User: My target is an HTH cro/C1-type domain-containing protein, or possibly one domain of it, and my binder is a nanobody.

Target sequence: MVRLPLTPAEVERGQRLGALLRRARGERSMLDTALAAGVSPETLRKIETGRVATPAFPTIAAISDALGLSLDAVWAEISRPEPGTRTPGSDHHVQERLAS

Starting nanobody: EVQLVESGGGVVQPGGSLRLSCAASGFTLSDYETYWYRQAAGIERELIASISGDGIPDYVDSVKGRFTISRDNSENTMYLQMNSLRAEDTGLYYCAKSAIPSELITDSGPGIVDVWGQGTLVTVSS

Predicted complex (target, then binder):
């Protein structure tokens, strides 16, 4: 199967998805989560580590459901602008700590 | 030609230990995700532990901390070390192999088992 190369935005979004899912899983075992979602442990591991950056929608939905996450909340978290767009040149001095 | 053969089952007292073996032939264990399942009477087979092609183990919560899956690639054999055994661990234990190599597993569908062993019986009785 031939796949198109991922864009940098897709790679970063996949990393955010993986981090979100890993955080939501917390101390619950990866194997229990994979079973509840109907995916292999290898699939879940690859998604959580960003090695599978663009999982199929049913896969995302099943994992989100197993973890009690709203799909709208998942999309809002992973689709936001890349970190660089949140810190443009004018915001590079944001380290102006107020009182602390 | 592809086969998995379990051994090491037996009768053990609660709190005891047992080590199961799963000898593989016809394929290389380290190329595949492989699993231990168990089946108690009247219950469907349940997955309890997995080991990735890269050797990363995972467990269901009910056995985590008590069971250890491991692999000896030179002997092409997988193991399940079972400690602190309880009566509810009684059942028929199977090893199993994913249908496709670990590196080829993607988000397309669940992990499908294509080869099962014959099972080895573990009885935990007081």
């Amino acid at each position: 199967m031939v796949r198109l190369p991922l864009t940098p935005a897709e790679v970063e979004r996949g990393q955010r998805l993986g981090a979100l899912l890993r955080r939501a899983r917390g101390e619950r075992s990866m194997l229990d989560t994979a079973l509840a979602a109907g995916v292999s442990p290898e699939t879940l591991r690859k998604i959580e580590t960003g090695r599978v950056a663009t999982p199929a929608f049913p896969t995302i939905a099943a994992i989100s459901d197993a973890l009690g996450l709203s799909l709208d909340a998942v999309w809002a978290e992973i689709s936001r602008p890349e970190p660089g767009t949140r810190t443009p040149g004018s915001d590079h001095h944001v380290q102006e700590r107020l009182a602390s | 030609e592809v086969q998995l053969v379990e051994s090491g089952g037996g009768v053990v007292q609660p709190g005891g230990s047992l080590r199961l073996s799963c000898a593989a032939s016809g394929f290389t264990l380290s190329d595949y995700e492989t699993y231990w399942y168990r089946q108690a009477a009247g219950i469907e087979r349940e997955l309890i532990a997995s080991i990735s092609g890269d050797g990363i183990p995972d467990y269901v919560d009910s056995v985590k901390g008590r069971f250890t899956i491991s692999r000896d690639n030179s002997e092409n054999t997988m193991y399940l070390q079972m400690n602190s055994l309880r009566a509810e661990d009684t059942g028929l234990y199977y090893c199993a192999k994913s249908a496709i190599p670990s590196e080829l597993i993607t988000d397309s569908g669940p992990g499908i088992v294509d080869v099962w062993g014959q099972g080895t019986l573990v009885t935990v009785s007081s």

Where does the nanobody sit?

Model: It covers a largely helical patch around target residues S29 to L35 and P41 to K46, reaching to R51 and T59. Numbering runs sequentially along each chain, without an antibody scheme. The nanobody's framework residues L47 and V60 rest against target L31, its CDR1 loop meets target P41 and E42, CDR2 meets target R45, and CDR3 runs past target K46. Every structure and binding outcome here is computed, with nothing measured. Each candidate is compared with the parent, the best design so far.

User: Would D58I+G109Y be considered an affinity-maturing change?

Model: No, it is predicted to erode affinity severely. In the parent, CDR2 residue D58 lies against target M30 and forms a salt bridge with target R45, while G109 in CDR3 only grazes target G38. Isoleucine cannot keep that charge pair, and tyrosine may crowd the loop. The candidate has no reliable pose, so both explanations are inferences.

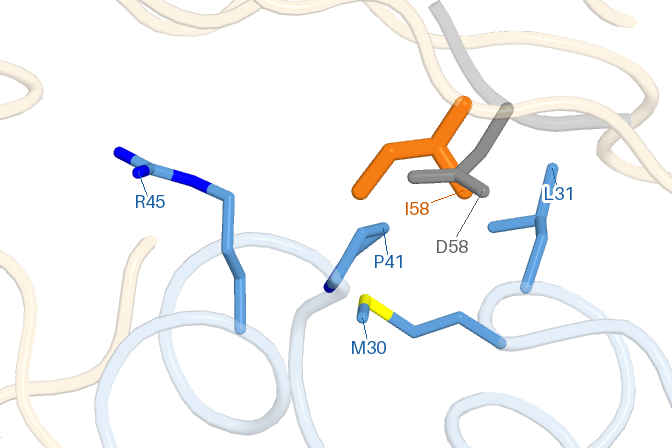
D58I is shown near target M30, L31, P41 and R45, with the old side chain gray, the new one orange and target residues blue. In every panel, a dashed line is a polar contact in that particular model; a bond that most other predictions lack is treated as absent in the text.

User: T106I+S108L+P110V: keep or toss, binding-wise?

Model: Keep; predicted binding improves greatly, and this becomes the parent. These CDR3 positions start with faint or unsteady contact. Now I106 packs against target R3 and V52, and L108 rests on target S40 while its backbone hydrogen-bonds to target S40 and T43. V110 meets target L35 and G38, pairing backbone to backbone with the latter.

Replacing proline frees a backbone NH, which may help the loop lie along the target, though no change is tested alone. The gain comes despite binder D107 letting go of target P55 and A56.

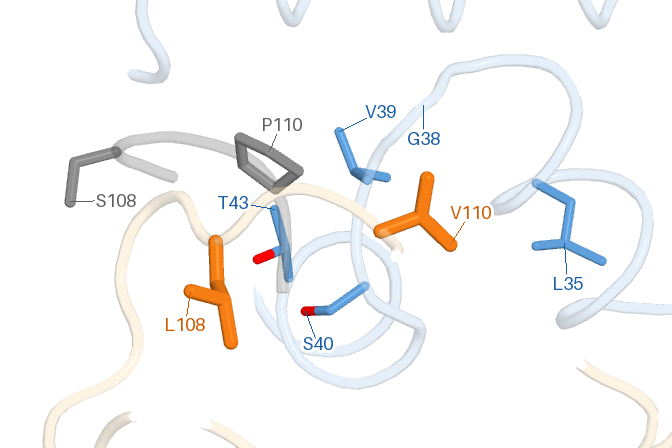
S108L and P110V appear beside target L35, G38, V39, S40 and T43, with the old binder laid onto the new pose.

User: If I introduce S102K+D107I+G109W, what happens to binding?

Model: Predicted binding decreases sharply. In the parent's CDR3, S102 hydrogen-bonds to target E42 and D107 to target T59, while G109 skims target G38 to S40. The candidate cannot be placed with confidence. Lost polar contacts and the bulk of tryptophan are both plausible causes.

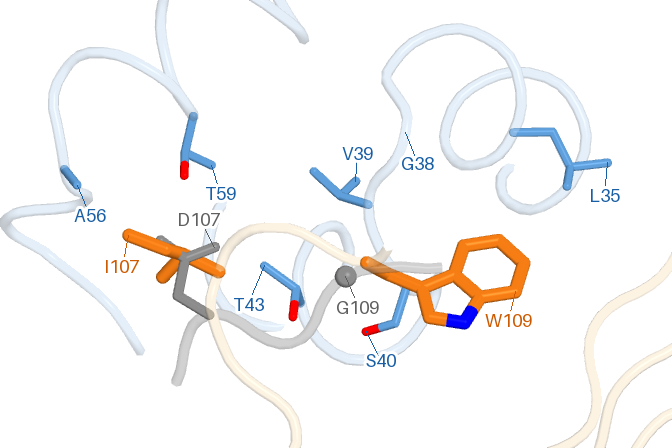
G109W and D107I are shown with target residues including G38, S40, A56 and T59.

User: Does S102A+L108G+G109D mature affinity?

Model: No, computed affinity erodes badly, and no dependable pose emerges. Alanine lacks the hydroxyl that binder S102 offers target E42. Glycine at binder 108 removes the leucine resting on target S40 and may loosen the bonded backbone there, while D109 adds a charge next door.

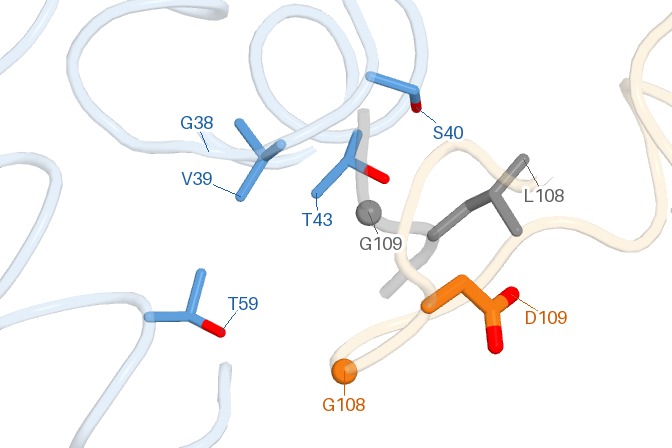
L108G and G109D appear near target G38, V39, S40 and T43, with the candidate laid onto the earlier design's pose.

User: Keep or toss I56F+E103Y?

Model: Toss; modelled binding worsens greatly. CDR2 residue I56 packs against target R45, but the larger phenylalanine hardly reaches it. In CDR3, E103 has a backbone hydrogen bond to target K46, whereas Y103 holds no lasting contact.

Binder L104 picks up a bond to that lysine, and binder I105 leaves target E42 and T43 for V52. This suggests the loop slips, showing how a side-chain change might disturb a backbone contact.

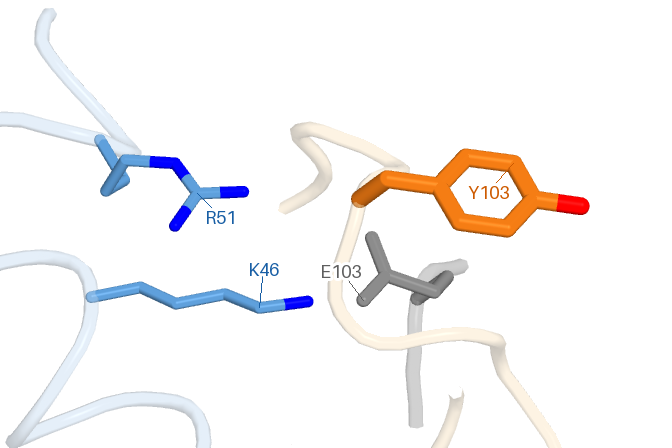
E103Y is shown with target K46 and R51.

User: What happens to binding with E33I+I106D?

Model: It is expected to fall steeply. CDR1 residue E33 sits against target P41 and E42 and hydrogen-bonds to the latter's backbone. Isoleucine removes a like-charge pairing with target E42, but sacrifices that bond too. Aspartate at binder 106 puts a charge where isoleucine meets target R3 and the nonpolar V52. Without a trustworthy pose, either change could be responsible.

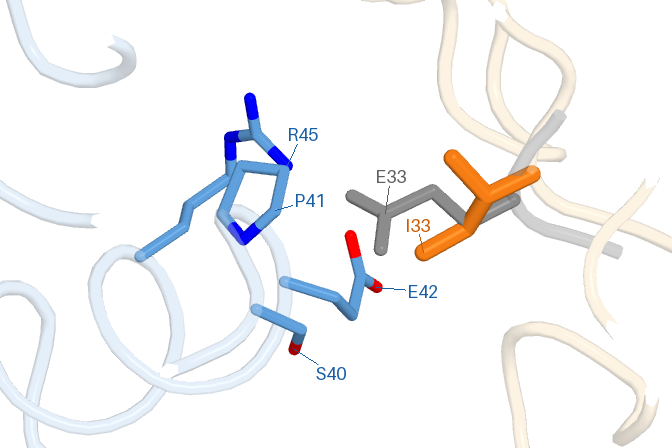
E33I is shown beside target S40, P41, E42 and R45.

User: Would G109D+V110P+V113I count as affinity-maturing?

Model: No, it strongly erodes predicted affinity. Binder D109 gains a hydrogen bond to target S40, but restoring proline at 110 gives up valine's packing on target L35 and its backbone bond with target G38. Binder L108 also loses its backbone pairing with target S40. Binder 113 makes no steady contact either way. The new bond apparently cannot make up for the lost backbone pairing.

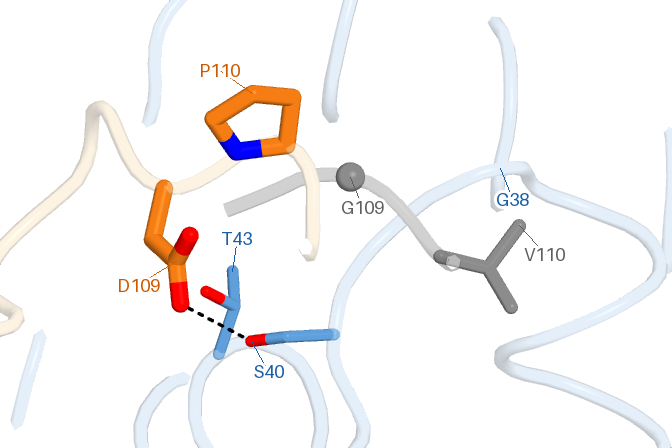
V110P and G109D appear with target G38, S40 and T43, with the old binder laid onto the new pose.

User: E33S+D58E+D107F: keep or toss?

Model: Toss; computed binding is much worse, with no convincing pose. Serine at binder 33 may be too short to reach the backbone of target E42. Glutamate at binder 58 keeps the charge that pairs with target R45 but alters its reach, and phenylalanine cannot reproduce the hydrogen bond from binder D107 to target T59.

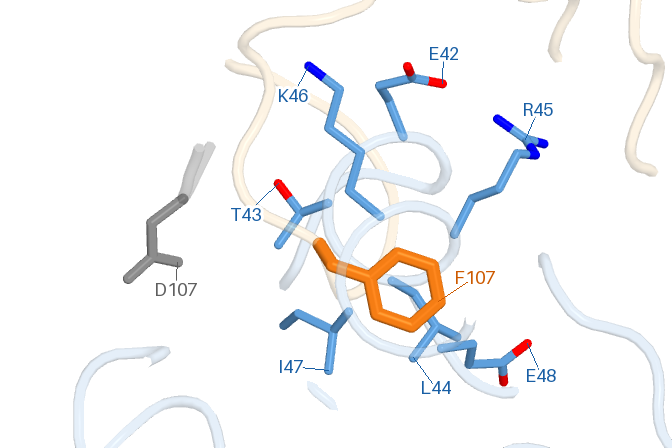
D107F is shown with target E42 through E48, with the candidate laid onto the earlier design's pose.

User: Suppose I introduce S52E+S102H+V110Q. How does binding respond?

Model: It decreases greatly in the prediction. CDR2 residue S52 only brushes target E42 and R45, so glutamate brings length and charge to a spot near both. Histidine replaces the small serine bonded to target E42, and polar glutamine replaces the valine against target L35. Crowding or lost nonpolar packing could matter, but the pose is too uncertain to tell.

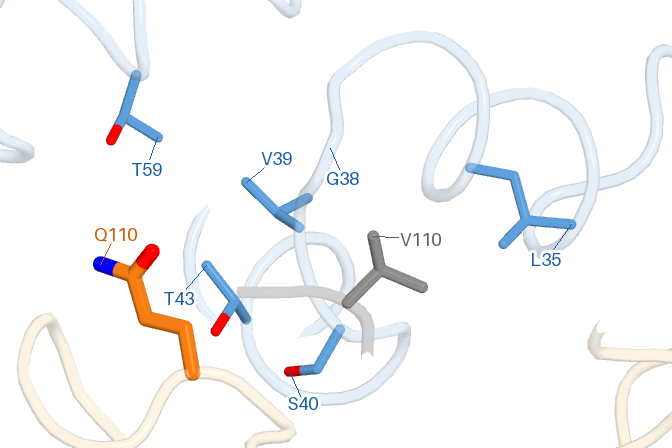
V110Q appears near target L35, G38, V39 and S40, with the candidate laid onto the earlier design's pose.

User: Is Y59F+I105P an affinity-maturing change?

Model: No, it erodes predicted affinity. CDR2 position 59 keeps its backbone bond to target S29, which needs no tyrosine hydroxyl. Binder I105 packs against target E42 and T43 and bonds through its backbone to target K46, whereas P105 merely skirts target R3, R51 and V52. Binder L104 and S98 gain hydrogen bonds, apparently without compensating. The contacts point to proline as the likelier cause.

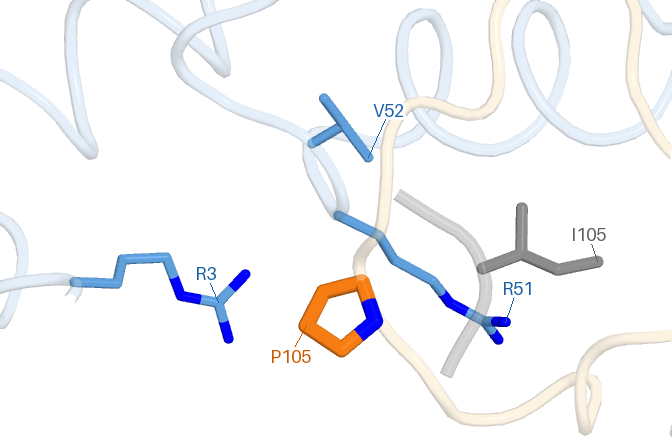
I105P is shown with target R3, R51 and V52, with the old binder laid onto the new pose.

User: Binding-wise, do I keep or toss S102A+I106T+G109D?

Model: Toss; predicted binding drops a long way. Binder A102 retains the backbone bond to target K46 but loses serine's bond to target E42. T106 trades packing on target R3 and V52 for a backbone bond to target T43, and D109 finds no stable partner. Binder L108 loses its backbone pairing with target S40, and D107 its bond to target T59, suggesting a less well seated loop.

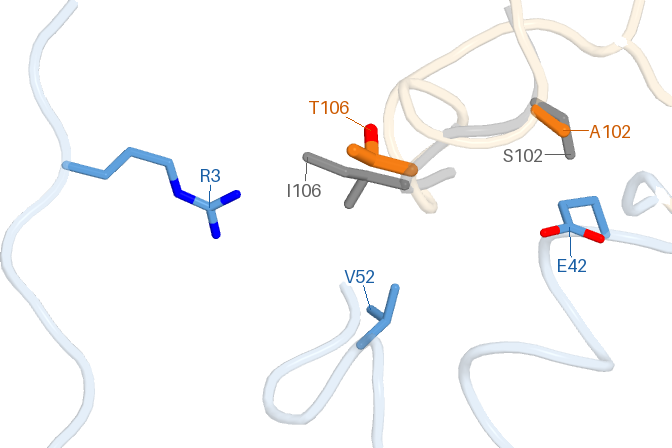
S102A and I106T are shown with target R3, E42 and V52.

User: What if I introduce E103D+I106T+G109D?

Model: Modelled binding decreases sharply. The shorter binder D103 loses the backbone bond to target K46, T106 again exchanges packing for a bond to target T43, and D109 makes only glancing contact. Binder L108 stops hydrogen-bonding to target S40. Since I106T and G109D occur together in this candidate and the previous one, their effects remain entangled.

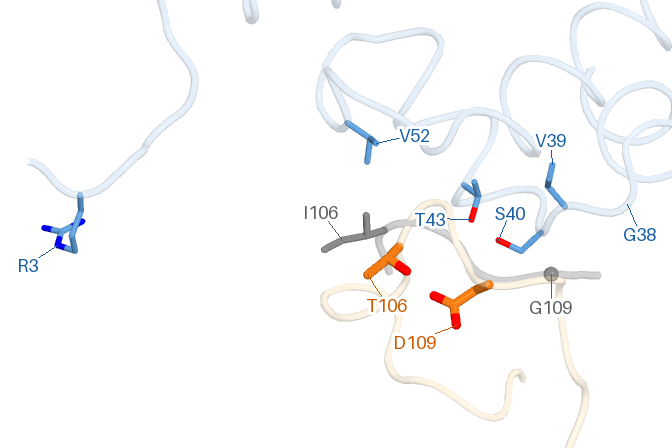
I106T and G109D appear with target R3, G38, V39, S40, T43 and V52.

User: Would S102A+G109A be considered affinity-maturing?

Model: Yes, it is predicted to mature affinity, and it becomes the parent. Binder A102 gives up the hydrogen bond to target E42 while keeping its backbone bond to target K46. A109, like glycine, just grazes target G38 to S40. Elsewhere, binder Y35 gains packing on target P41 and V110 on target V39, while I56 eases off target R45.

The changed residues' own contacts do not explain the gain, though alanine may steady the loop. S102A also appears in two losing candidates, so its companions seem to matter.

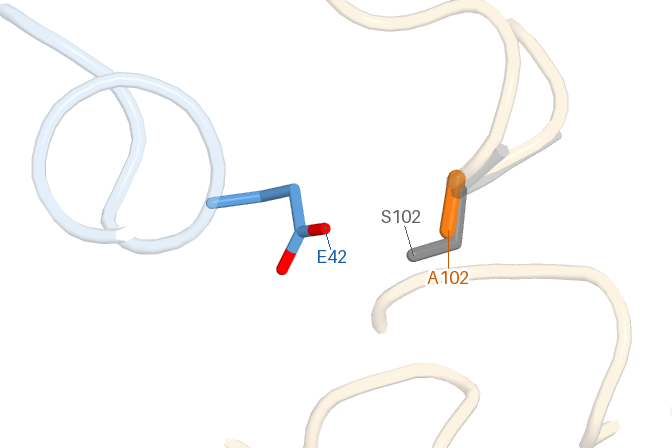
S102A is shown next to target E42.

User: E33M+I56Q: keep or toss?

Model: Toss; expected binding worsens greatly, and no reliable pose remains. In this parent, binder E33 forms a salt bridge with target R45 as well as bonding to the backbone of target E42. Methionine is suited to neither role. Binder I56 now hardly touches the target, so losing the glutamate is the more plausible cause.

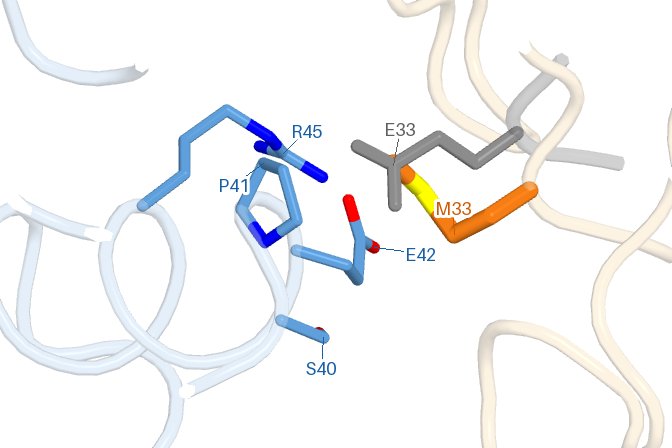
E33M is shown with target S40, P41, E42 and R45.

User: What happens to binding if I make Y35R+A109K?

Model: Predicted binding falls steeply. The CDR1 tyrosine rests on target P41, a favorable kind of ring-to-ring contact, and binder A109 sits lightly by target G38 to S40. Long, positively charged side chains may fit neither place, but there is no confident placement to check.

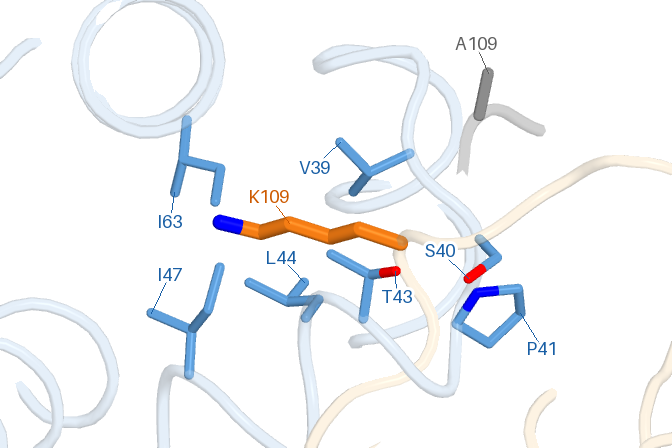
A109K appears near target V39, S40, P41 and T43, with the candidate laid onto the earlier design's pose.

User: Does Y35Q+D58T mature affinity?

Model: No, computed affinity erodes severely, and the pose is unresolved. Glutamine removes the binder's ring from target P41, and neutral threonine cannot replace the salt bridge from binder D58 to target R45. Either loss could account for the result.

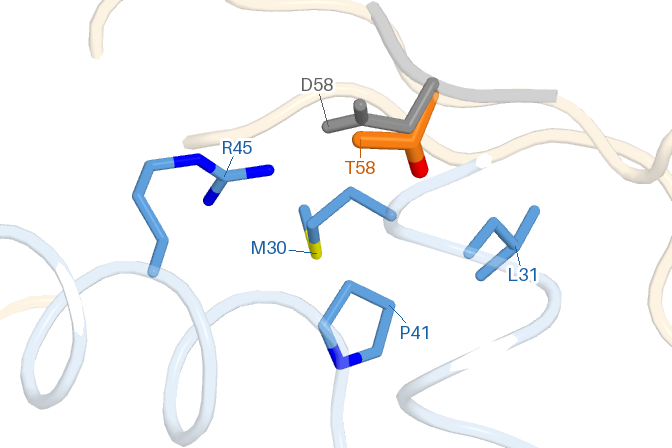
D58T is shown with target M30, L31, P41 and R45, with the candidate laid onto the earlier design's pose.

User: Which design is best overall?

Model: It is the one carrying T106I+S108L+P110V and S102A+G109A, all in CDR3. Its predicted binding is far better than the start's, and its modelled interface is moderately confident.

Final nanobody: EVQLVESGGGVVQPGGSLRLSCAASGFTLSDYETYWYRQAAGIERELIASISGDGIPDYVDSVKGRFTISRDNSENTMYLQMNSLRAEDTGLYYCAKSAIPAELIIDLAVGIVDVWGQGTLVTVSS

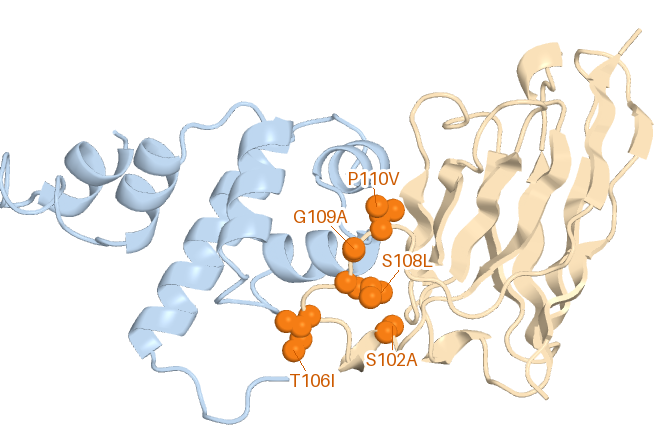
The whole final complex is shown with the target pale blue, the binder pale orange and side chains that differ from the start as orange spheres.

User: What does this target want from a binder?

Model: The predictions favor a CDR3 whose backbone hydrogen-bonds to target G38, S40, T43 and K46, with nonpolar I105, I106, L108 and V110 along it. They favor small residues at binder 102 and 109, and polar D107 facing target T59. Outside that loop, they favor keeping acidic E33 and D58 against target R45 and aromatic Y35 on target P41. Framework L47 and V60 cover target L31, though neither is varied.

They disfavor proline at binder 105 or 110, bulk or charge at 109, polar replacements at 106, and removal of the acids facing target R45. Every candidate combines changes, so these preferences for single positions remain inferences.